Tuning a nanobody against a DUF3024 domain-containing protein

A histidine in a beta strand, flanked by isoleucine and alanine, marks the site considered here on a DUF3024 domain-containing protein from Betaproteobacteria. All structures and outcomes below are computed predictions, and real binding may differ.

Target sequence: MAVARLPSLLKPANPLVSERELTRRRIARALGERKRYRYVKPAVTTTEEGWLITSPCCSRNVDPDGGVIDIARLSRHEGEWSLLARDASRSGWLIHATATRLEALLKILCEDEERVFWP

Starting nanobody: QVQLVETGGGLVQAGGSLRLSCAASGNTHFLNRMGWFRQAPGKQRELVAAIDGRGSTTYADSVKGRFTISRDNTKGSVYLQMNSLKPEDTAVYYCAAFFSISDSVKKVYWGRGTQVTVSS

Backbone model:
Amino acid sequence: MAVARLPSLLKPANPLVSERELTRRRIARALGERKRYRYVKPAVTTTEEGWLITSPCCSRNVDPDGGVIDIARLSRHEGEWSLLARDASRSGWLIHATATRLEALLKILCEDEERVFWP
Amino acid sequence: QVQLVETGGGLVQAGGSLRLSCAASGNTHFLNRMGWFRQAPGKQRELVAAIDGRGSTTYADSVKGRFTISRDNTKGSVYLQMNSLKPEDTAVYYCAAFFSISDSVKKVYWGRGTQVTVSS
């Protein structure tokens, strides 16, 4: 082997997008492809516990900080995905469904047959 | 449609014991896992213990060795034996049932909850 050392200028490219950001984009894409609840313009935010889906609020119950309501949360733990809904008291979150594949939960969220998520 | 009813909560002195029961009624076809969660005021609901149809159990670290979950598959019932109770165990305890709705998806149903209060 004739090579003494590699030049320091040859560094691996840094990843431009984290796994958490890639997941955020997958969620946002699925929401953009939904056929129901098109009157809502949701946002997807990465959080410490996973991902939060919110909507601007037009409700007469005005939030002084911006009028944003929570629609759903998604989280992942040890290969298992969880889709969370707000509880009836609005004090926290309840596991609505779990799945091994994110896409299965996104289908449940977007269709919302039980009318649990979307205003 | 599945309904879950919890019983067995109450007030108990620290060091004491309680046994919670939860019965699932309605269509229990494809019932997979059952478990207990708890929620203290101002906190998120957290897992306490879970058990699947084969008897495999999971416990939160904070209750391991003190709480025992068990299940009667013929009745669709789950039980939580809570020993050596501490004031920190004070919470509303909720029964949860996981139903397999596809190969990869489970739907979760929740009970109304039962209050457990541990006095010092």

Numbering runs sequentially along each chain, without an antibody scheme. The binder's CDR3 loop lies along the target strand, with S104, K106 and V108 forming backbone hydrogen bonds to target T100, T98 and H96, respectively. Binder K107 makes a salt bridge with target E114, while framework residues F37, R45 and W110 meet target L94 or I95. Each variant is compared with the parent sequence, meaning the best design so far.

I need a binder at least as good as the parent sequence. Does V105M clear that bar?

Result: No, it is predicted to fall far short. In CDR3, the valine only grazes target T98, A99, A104 and I108, whereas methionine packs against the last three. The added contact does not explain the loss, though a longer side chain may fit awkwardly between the target's strand and helix.

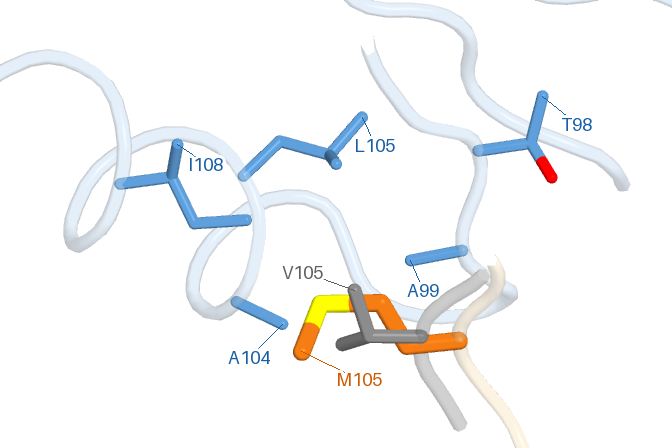
V105M beside target A99, A104 and I108, with the old side chain gray, the new one orange and target residues blue. These views use one predicted model apiece and draw its polar contacts as dashes; a bond that most other predictions lack is treated as absent in the text.

Might I101T+S104K+V108G be expected to bind the target more poorly?

Result: Yes, poorer binding is expected. Binder position 101 loses a faint contact with target I108, and position 104 loses its backbone bond to target T100. Glycine at 108 keeps its backbone bond but gives up packing on target I95 and H96. Any of these CDR3 changes could contribute.

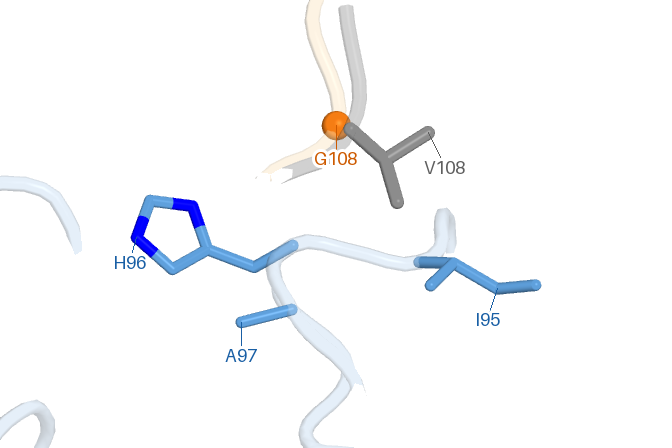
V108G beside target I95, H96 and A97.

Does K106G+K107M+V108P make the binder–target association less stable?

Result: Yes, the predicted association is far less stable, and no reliable bound arrangement emerges. Glycine adds flexibility, methionine lacks the charge that pairs with target E114, and proline has no amide hydrogen to offer target H96. Each could plausibly unsettle CDR3.

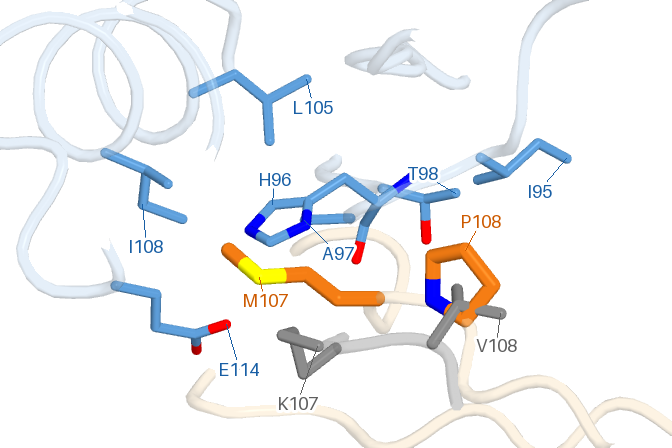
V108P and K107M, laid onto the parent's pose, near target I95, H96 and E114.

Is S104A+V105L+V108P at least as good as the parent sequence?

Result: No, it is computed to be far worse. The binder cannot be placed with confidence, so its new contacts are unknown. Proline may break the backbone pairing with target H96, but its effect cannot be separated from the other two mutations.

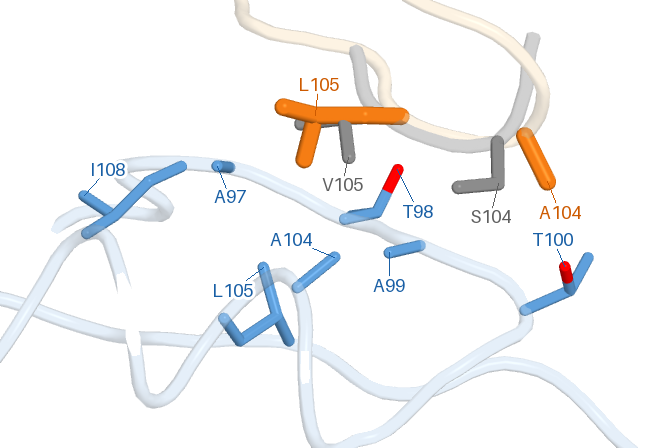
V105L and S104A near target A99, T100, A104 and I108.

Might S104N be expected to weaken binding?

Result: No; predicted binding is similar. The serine bonds to target T100 backbone to backbone, and asparagine still finds a hydrogen bond to that residue. One small polar side chain seems to serve as well as the other, and the parent sequence stays.

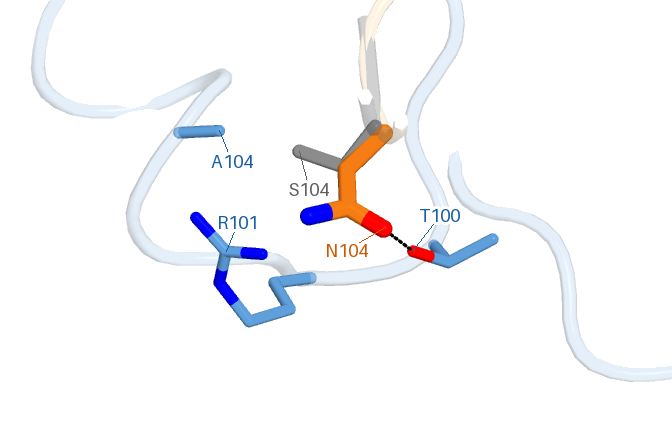
S104N beside target T100, R101 and A104.

Does F98Y+S104N+V108H destabilize the association?

Result: Yes, the modelled association is less stable. Binder position 98 loses its light touch on target T98, while histidine at 108 keeps the valine's contacts and also reaches target A97 and T98. Since S104N alone is neutral, suspicion falls on the other two mutations, both of which add polarity and bulk.

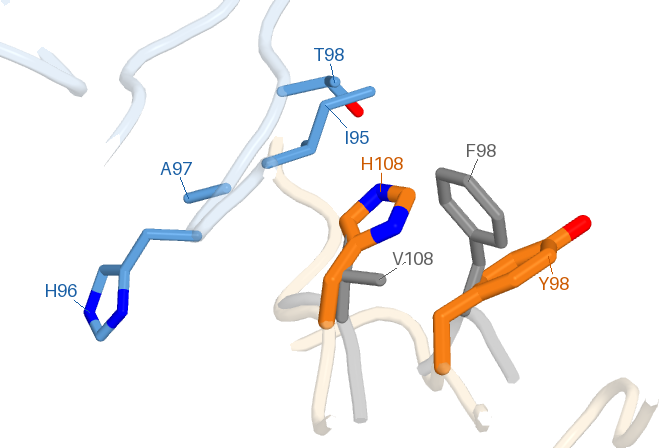
V108H and F98Y along target I95, H96, A97 and T98.

Does V105Y meet the standard set by the parent sequence?

Result: No, the prediction puts it far below. The valine sits lightly against the target's strand and helix, but with tyrosine no dependable complex is found. Together with V105M, this suggests little room for a large side chain here.

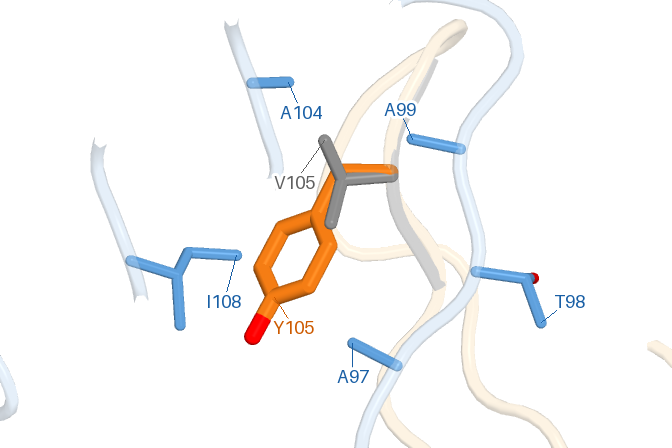
V105Y near target T98, A99, A104 and I108.

Might K106S be expected to bind more poorly?

Result: No; it is predicted to bind better. This CDR3 position keeps its backbone bond to target T98, and R33 in the binder's CDR1 gains a salt bridge with target E80. Removing a long, positive side chain may let that arginine approach. K106S is carried forward into the parent sequence.

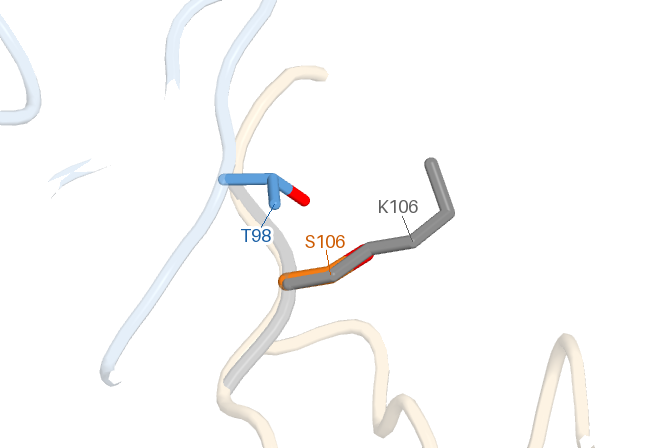
K106S beside target T98.

Does R33V+F98I+S106D make the association less stable?

Result: Yes, much less stable in the prediction, and the binder shifts on the target. Binder position 33 trades its salt bridge with target E80 for packing on target V3 and L6, and position 98 moves from target T98 to L6. The aspartate keeps the backbone bond and pairs with target R5. These contacts near the target's N terminus apparently fail to replace those lost.

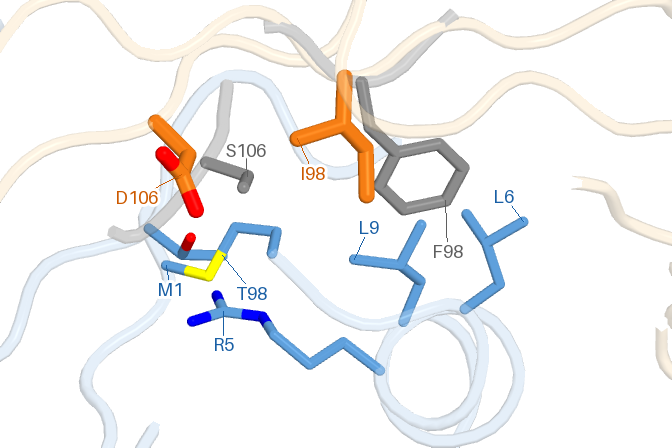
S106D and F98I near target R5, L6 and T98, with the old binder laid onto the new pose.

With K106S now in place, does S104N at least equal the parent sequence?

Result: Yes, it is predicted to be about level. Asparagine retains the backbone bond to target T100 and adds packing against it, without evident benefit. The mutation is not kept.

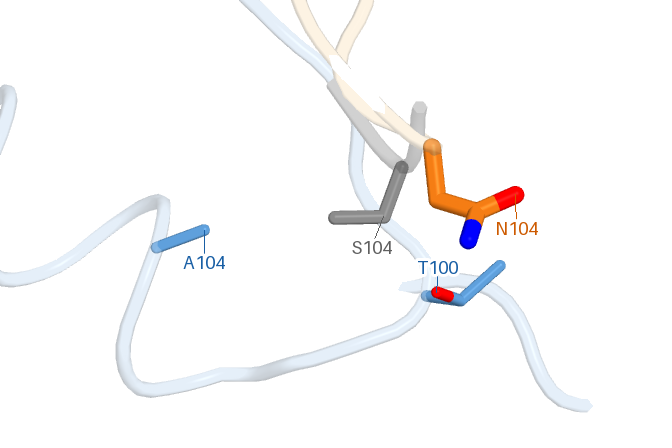
S104N beside target T100 and A104.

Might V108G on its own be expected to weaken binding?

Result: Yes, much poorer binding is expected. The backbone bond to target H96 survives, but packing on target I95 and H96 disappears, and binder R45 leaves target L94. Binder F98 now leans on target I95, apparently without making up the difference. Backbone pairing seems to need a side chain's support here.

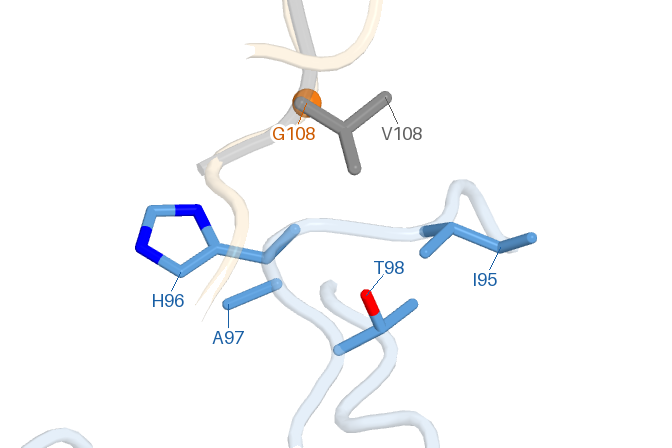
V108G beside target I95, H96, A97 and T98.

Does S106P make the complex less stable?

Result: Yes, predicted stability drops sharply, and the binder's placement becomes uncertain. The serine pairs its backbone with target T98. Proline cannot donate a backbone hydrogen bond and restricts the chain's shape, which probably interrupts that pairing.

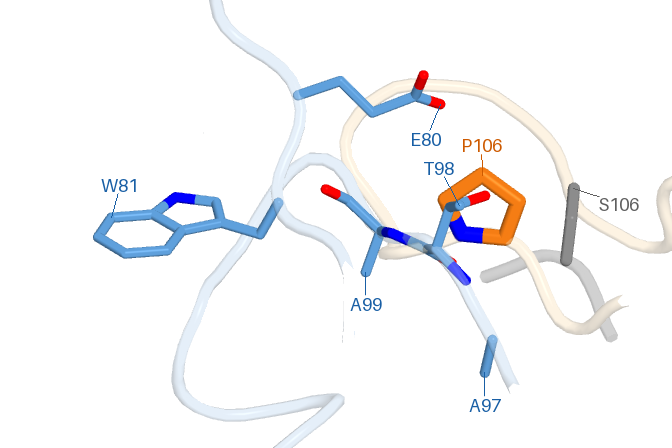
S106P, laid onto the parent's pose, near target E80, W81 and T98.

I need to match the parent sequence or beat it. Does S104D manage that?

Result: Yes, it roughly matches it in the prediction, and the parent sequence stays. In place of the serine's backbone pairing, aspartate hydrogen bonds to and packs against target T100 and R101, with a salt bridge to the latter. The cost of stripping water from these charges may cancel the gain.

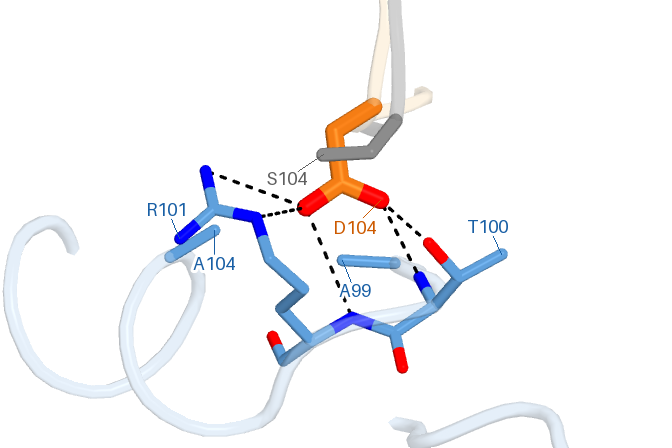
S104D beside target T100 and R101.

Might V108T be expected to bind the target more poorly?

Result: Yes, far poorer binding is expected. Threonine keeps the packing on target I95 and the backbone bond to target H96, but no longer packs against the histidine. The binder shifts, and its R33 loses target E80. Since threonine is nearly valine's shape, the position appears to need a nonpolar surface.

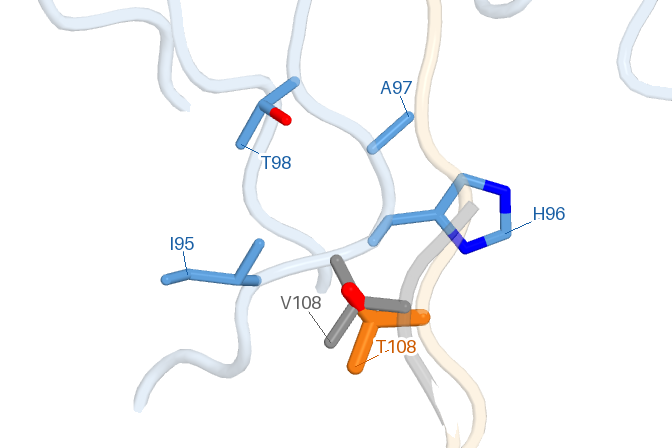
V108T beside target I95, H96, A97 and T98.

Does N32G+F98W+K107R make the association less stable?

Result: No, it is predicted to become more stable. Tryptophan keeps the phenylalanine's packing on target T98 and adds a hydrogen bond to it. Arginine preserves the lysine's packing on target H96 and salt bridge with target E114, and also bonds to the histidine's backbone. Position 32 in CDR1 has no lasting target contact before or after. No single mutation can be credited, and all three join the parent sequence.

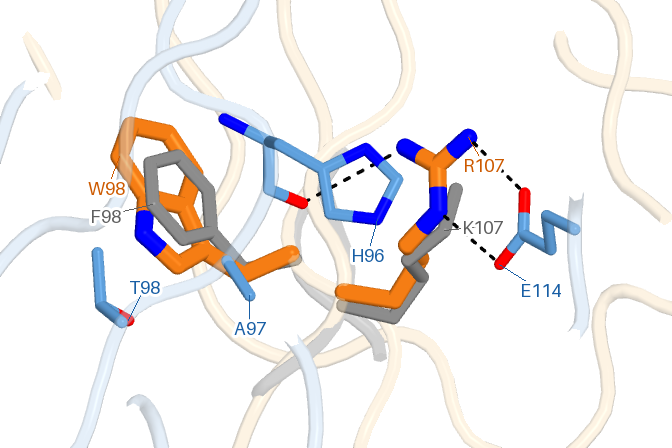
K107R and F98W near target H96, T98 and E114.

Does D52T+D103S+S106T hold up against this new parent sequence?

Result: No, it is predicted to fall far short. Binder positions 52 in CDR2 and 103 in CDR3 make no persistent target contact either way, and threonine keeps the backbone bond to target T98. Although binder R107 gains a hydrogen bond to target H96, binder R33 loses target E80 and binder W98 loses target T98. The branched threonine may crowd its neighbors, or removing two negative charges may act indirectly.

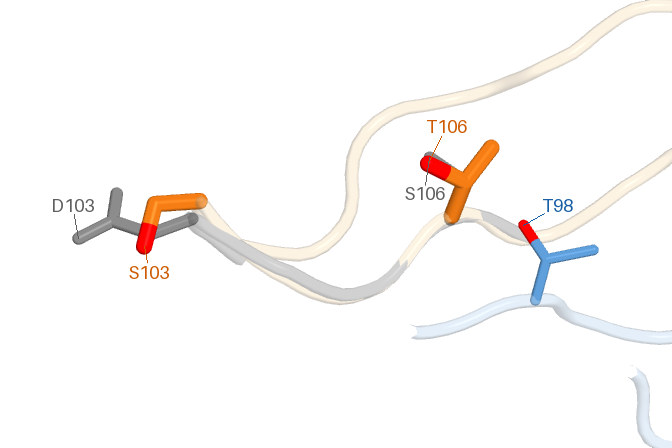
S106T and D103S with target T98.

Might S106D alone be expected to bind more poorly?

Result: No; binding is expected to be similar, and the parent sequence stays. The backbone bond to target T98 holds, binder S104 gains packing on target T100, and binder W98 loses its hydrogen bond to target T98. That bond therefore looks dispensable here, and aspartate alone seems unlikely to explain the earlier R33V+F98I+S106D outcome.

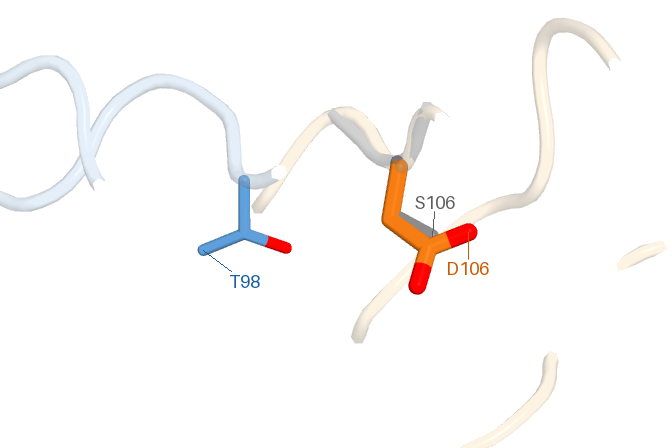
S106D beside target T98.

The best design overall is N32G+F98W+K106S+K107R, which is predicted to bind far better than the starting nanobody and has a confidently modelled interface.

Final sequence: QVQLVETGGGLVQAGGSLRLSCAASGNTHFLGRMGWFRQAPGKQRELVAAIDGRGSTTYADSVKGRFTISRDNTKGSVYLQMNSLKPEDTAVYYCAAWFSISDSVSRVYWGRGTQVTVSS

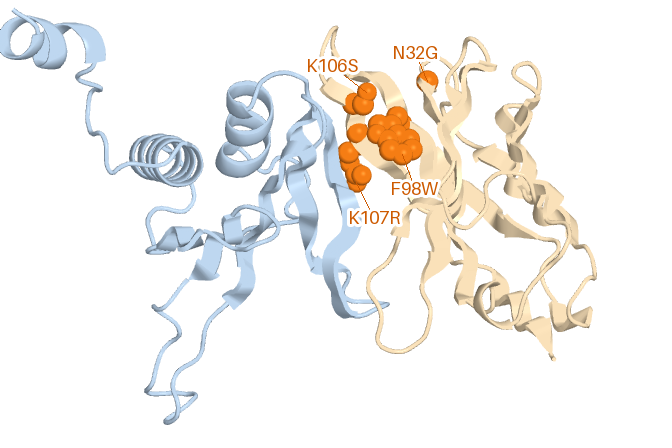
The whole final complex, with the target pale blue, the binder pale orange and the side chains that differ from the start as orange spheres.

What does this target want from a binder?

The predictions favor a CDR3 whose backbone at positions 104, 106 and 108 pairs with target T100, T98 and H96. The framework supports it, with binder R45 on target L94, binder W110 on target L94 and I95, and binder Y94 on target R90.

Among binder side chains, they favor a compact, nonpolar valine at 108 to cover target I95 and H96, and another valine at 105. Position 107 suits a long, positive residue facing target E114. Position 106 does well with serine, or about equally with aspartate, alongside an arginine at 33 that reaches target E80. Tryptophan at 98, arginine at 107 and glycine at 32 are supported only as a group. Position 104 accepts serine, asparagine or aspartate, and extra contacts there bring no clear gain.

The predictions argue against proline in the paired stretch, large side chains at binder position 105, and glycine or polar residues at binder position 108.